A glutamine on a loop of the target, a bacterial NUDIX hydrolase, offers this nanobody both hydrogen bonds and a surface to lean on. All structures and binding effects here are model predictions, and experiments might show otherwise.

Target: MHAQPKLTVDAVVFDGEDRLLLIKRKSAPFKGYYALPGGFVEVGETVEQAACRELMEETGVTAKKPQLVGIYSAPGRDPRGHVVSIAFLMELTKATAKAGDDAAAAEFVTDWRSKQLAFDHNKIVSDAVALRRERRK

Starting nanobody: QVQLQESGGGLVQAGGSLRLSCAASGSISGINMMTWYRQAPGKQREWVATMGFLGGKFYASSVEGRFTLSRDNAKNTVYLQMNSLKPEDTAVYYCNLVLVSQSYWGQGTQVTVSS

Numbering is sequential along each chain, with no antibody scheme. The glutamine is target Q116, beside the binder's CDR2 loop. Each round makes substitutions in the parent sequence, the best binder so far.

Are G to H at position 56 and F to L at position 58 bad news for binding?

Result: Yes, predicted binding suffers badly, with no reliable pose. In the parent's CDR2, G56 makes a backbone hydrogen bond to target Q116, and F58 rests against target F30, Y33 and Q116. Histidine may crowd the loop, or leucine may cover the aromatic patch poorly.

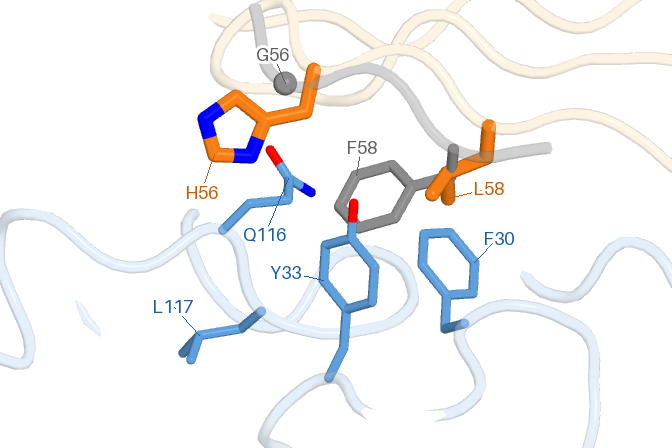
G56H and F58L near target F30, Y33 and Q116, with old side chains gray, new ones orange and target residues blue. Each close-up shows one of several predicted models, with close polar atoms joined by dashes; only those that persist from model to model count as bonds in the text.

Does the variant with M to I at position 33 and S to Y at position 103 lose affinity?

Result: Yes, predicted affinity falls steeply, and the placement is uncertain. M33 in CDR1 lies against target R77, and S103 in CDR3 against target A74 and P75. Branched isoleucine or bulky tyrosine may fit poorly along this loop.

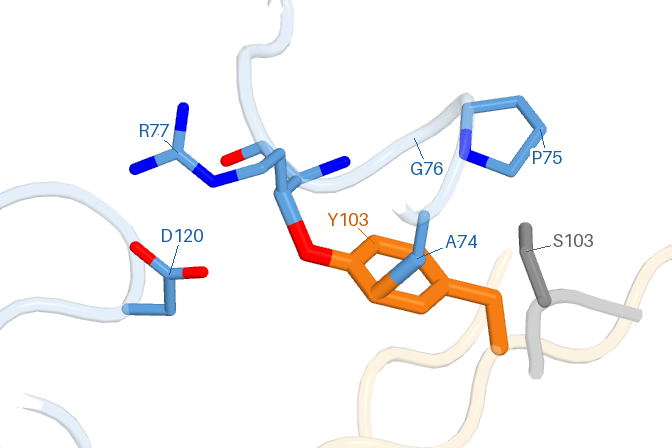
S103Y beside target A74, P75 and R77.

Do G to D at position 52 and V to D at position 98 damage the interface?

Result: Yes, predicted binding suffers greatly, and no dependable complex emerges. Binder G52 only grazes target Q116, while V98 in CDR3 covers target A74 and G76. Burying a charge at either position could be costly.

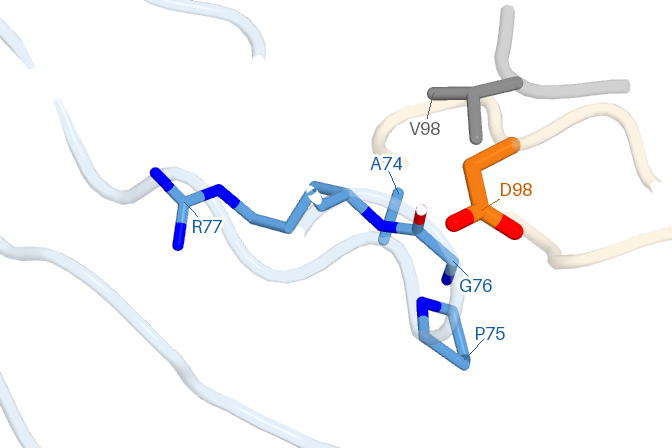
V98D overlaid on the parent's pose, near target A74 and G76.

Following G to S at position 52 and L to Y at position 54, how does the binder compare with its parent?

Result: It is predicted to bind far worse, without a trustworthy pose. Binder L54 touches target Q116 and N122, and its backbone bonds to Q116. Tyrosine may be too large there, though the serine could also be responsible.

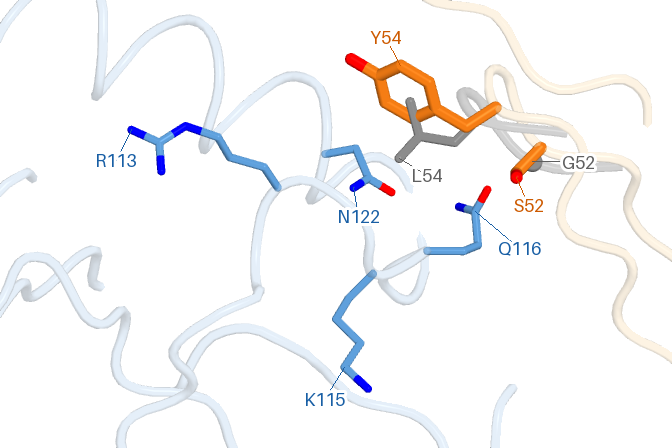
G52S and L54Y overlaid on the parent's pose, near target Q116 and N122.

How would G to D at position 30 and V to D at position 100 change engagement with the target?

Result: They strengthen predicted engagement, and this variant becomes the parent. Position 30 in CDR1 has no lasting contact before or after. In CDR3, V100 brushes target K123, while D100 holds no stable contact. The contacts do not explain the gain, though longer-range attraction to the lysine is plausible.

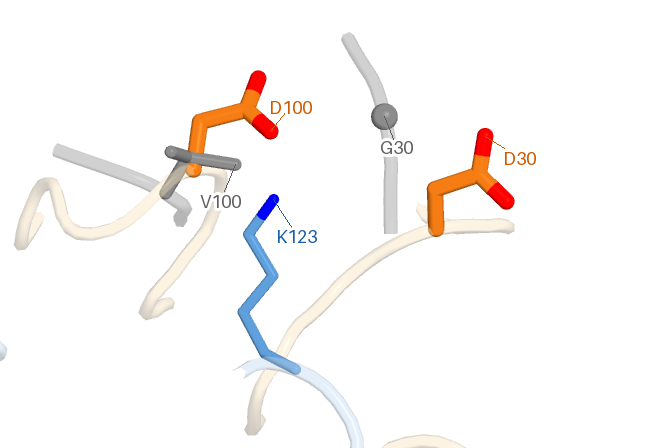
G30D and V100D, with target K123.

Do N to D at position 32 and L to D at position 54 spell trouble for binding?

Result: Yes, predicted binding collapses, and the pose is unresolved. Binder N32 has no regular contact to lose, so suspicion falls on replacing L54's nonpolar surface beside target Q116 with a short, charged group.

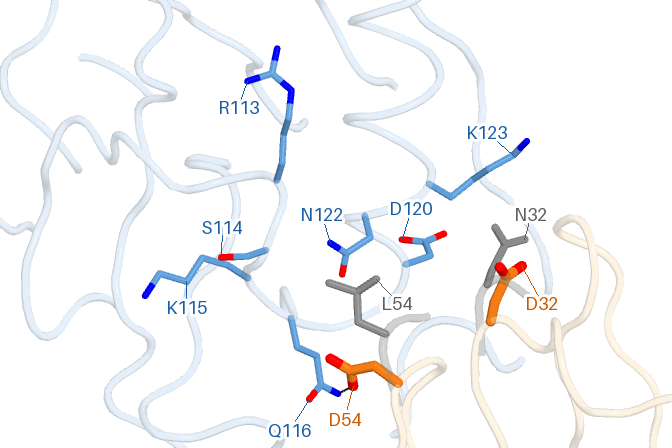
N32D and L54D near target Q116, N122 and K123.

Is affinity lost with L to F at position 54 and F to Y at position 58?

Result: Yes, predicted affinity drops sharply, with no credible placement. Phenylalanine may be the wrong shape beside target Q116, or tyrosine's hydroxyl may be unwelcome near target F30 and Y33. Every replacement of L54 has fared poorly, though always alongside another substitution.

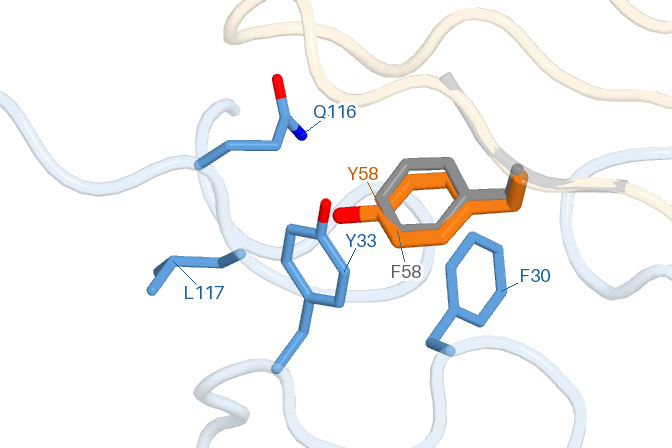
F58Y overlaid on the parent's pose, near target F30, Y33 and Q116.

Would N to D at position 32 and S to N at position 101 harm the interface?

Result: No, they are predicted to benefit binding, and both carry forward. Binder D32 now meets target K123, a suitable partner for an acid. In CDR3, S101 only skims target Y72 and A74, whereas the longer N101 settles against Y72. Either may supply the gain, and D32's presence here further implicates D54 in the earlier loss.

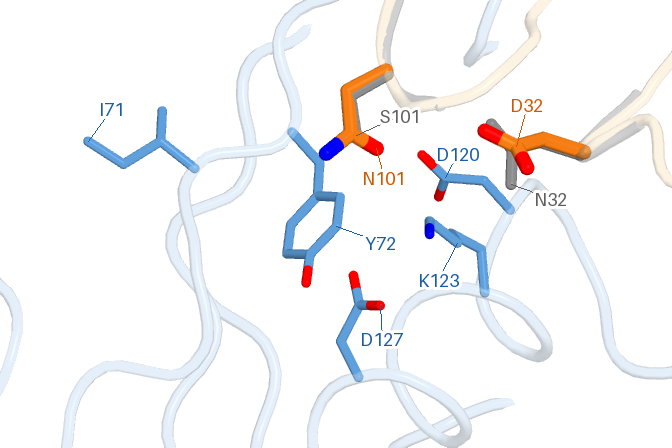
N32D and S101N near target Y72 and K123.

After D to S at position 30 and F to D at position 58, how does binding compare with the parent's?

Result: It is predicted to be much worse. Position 30 still holds no contact. Binder D58 bonds to the backbone of target F30 but gives up phenylalanine's packing with target F30, Y33 and Q116. The pose shifts, and framework Y37 loses its bond to target G76. One polar link may not repay the lost aromatic surface.

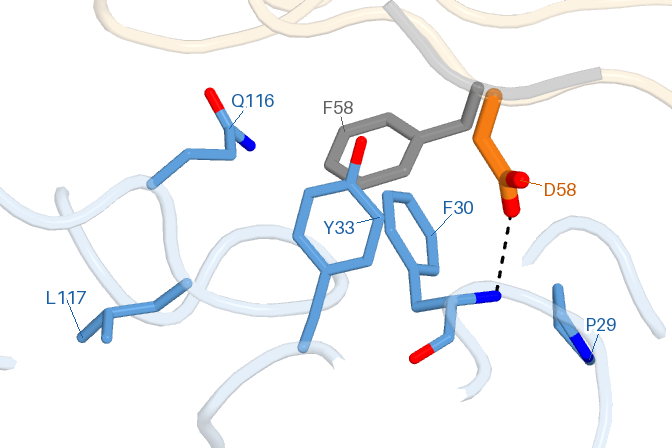
F58D near target F30, Y33 and Q116.

What do F to N at position 53 and S to G at position 103 do to engagement?

Result: Predicted engagement is about the same, and the parent stays. Binder N53 keeps the backbone bond to target Q116 and the contact with N122, but loses K123. Binder G103 gives up serine's bond to the target P75 backbone and most of its packing. Binder N96 now bonds there and V98 reaches target R77, perhaps compensating.

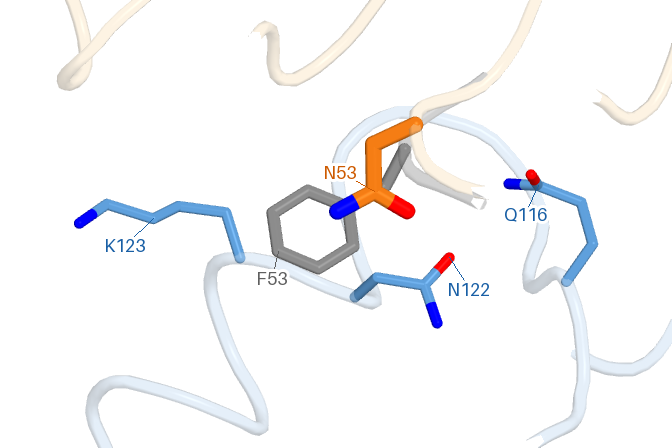
F53N near target Q116, N122 and K123.

Are G to L at position 52 and F to D at position 58 bad news for binding?

Result: No, predicted binding rises, giving a new parent. Where glycine hardly reached target Q116, L52 nestles among target F30, Q116, A118 and F119. Binder D58 lies against target P29 and F30, bonding to the F30 backbone. Binder K57 gains a backbone bond to target Y33, and V98 contacts target G76, although Y37 loses its contacts and F53 its bond to Q116.

Since D58 fared badly alongside G52 and S30, a reasonable inference is that leucine supplies the nonpolar packing that phenylalanine once provided, making the aspartate affordable.

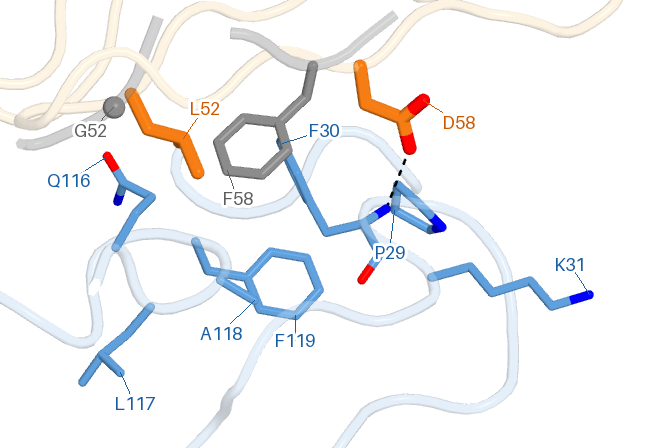
G52L and F58D near target P29, F30, Q116 and F119.

Does affinity fall with G to N at position 56 and K to I at position 57?

Result: Yes, predicted affinity falls, and the binder adopts a different pose. The parent's backbone bonds, G56 to target Q116 and K57 to target Y33, give way to N56 brushing target A130 and I57 bonding to target R133. The original fit may depend on a backbone shape that glycine adopts easily.

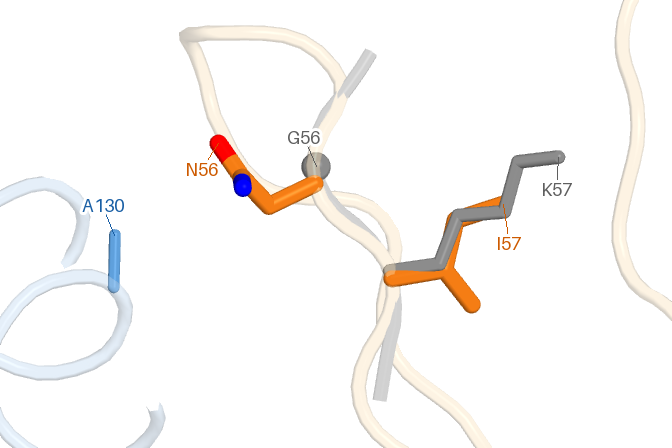
G56N and K57I, with the parent overlaid on the variant and target A130 shown.

Do L to A at position 52 and D to Y at position 58 damage the interface?

Result: Yes, predicted binding suffers severely. Binder A52 makes only glancing contact with target Q116 and F119. Binder Y58 meets target F30 and Y33 but lacks aspartate's backbone bond. Binder T50 leaves target F30, and G55 and K57 lose their backbone bonds. An emptied hollow may loosen CDR2, and a ring at 58 does not rescue it.

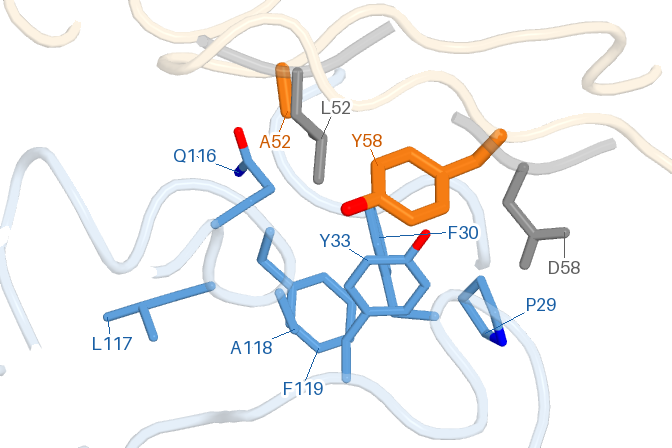
L52A and D58Y near target F30, Y33, Q116 and F119.

With L to F at position 52 and G to N at position 55, how does the binder compare with its parent?

Result: It is expected to bind far worse, with no convincing pose. Phenylalanine may overfill leucine's hollow, or asparagine may distort the turn where G55's backbone bonds to target Q116.

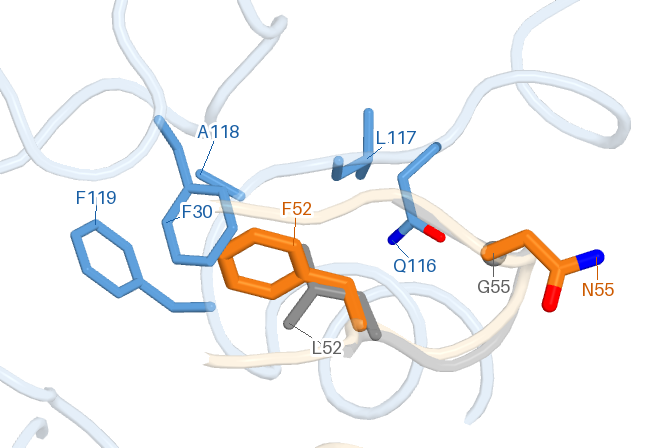
L52F and G55N overlaid on the parent's pose, near target F30, Q116 and F119.

How would L to E at position 52 and N to I at position 101 change engagement?

Result: They greatly weaken predicted engagement, leaving the placement in doubt. Glutamate would bring charge between target F30 and F119. In this parent, N101 bonds to the backbone of target I71, S73 and A74, which isoleucine's side chain cannot do. Either could explain the loss.

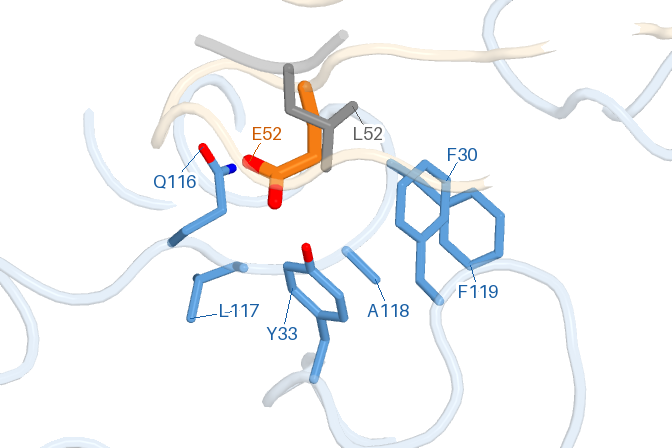
L52E overlaid on the parent's pose, near target F30, A118 and F119.

Are D to I at position 32 and G to P at position 56 bad for binding?

Result: Yes, predicted binding drops heavily, and no reliable complex forms. Isoleucine removes the acid beside target K123. Proline restricts the backbone and lacks an amide hydrogen, which could disrupt position 56's bond to target Q116.

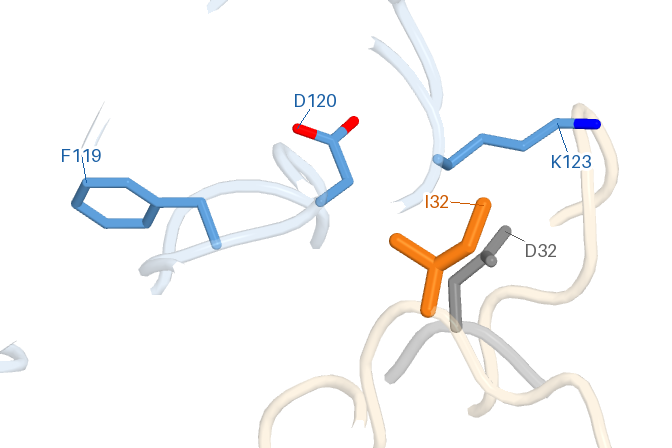
D32I overlaid on the parent's pose, near target D120 and K123.

The best design is the parent from round 11, with D30, D32, L52, D58, D100 and N101. It is predicted to bind far better than the starting nanobody, through a confidently modelled interface.

Final nanobody: QVQLQESGGGLVQAGGSLRLSCAASGSISDIDMMTWYRQAPGKQREWVATMLFLGGKDYASSVEGRFTLSRDNAKNTVYLQMNSLKPEDTAVYYCNLVLDNQSYWGQGTQVTVSS

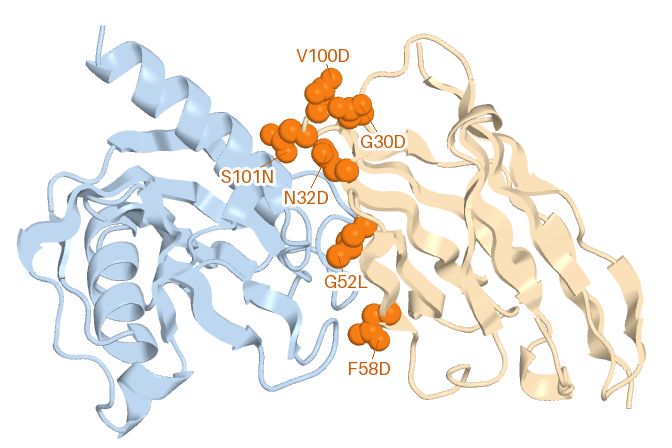
The final complex, with the target pale blue, the binder pale orange and side chains that differ from the start as orange spheres.

Because substitutions came in pairs, individual preferences remain inferences. The predictions favor a CDR2 whose backbone bonds to target Q116 through L54, G55 and G56, and to target Y33 through K57. They favor a medium-sized nonpolar side chain at 52, filling the space by target F30, A118 and F119, and aspartate at 58 when that leucine is present.

Near target K123 they favor acids: binder D32 touches it, and D100 forms a salt bridge with it in the final model. Binder N101 supplies an amide for the target backbone at I71, S73 and A74. Compact V98 and S103 suit the target's A74 to G76 stretch, while M33 covers target R77, F119 and D120, and framework W47 covers target P29 and P79. Positions 53 and 103 tolerate smaller residues together.

The predictions disfavor charge at 52, 54 or 98, rings at 52, 54 or 103, shrinking L52, and replacing the glycines at 55 and 56.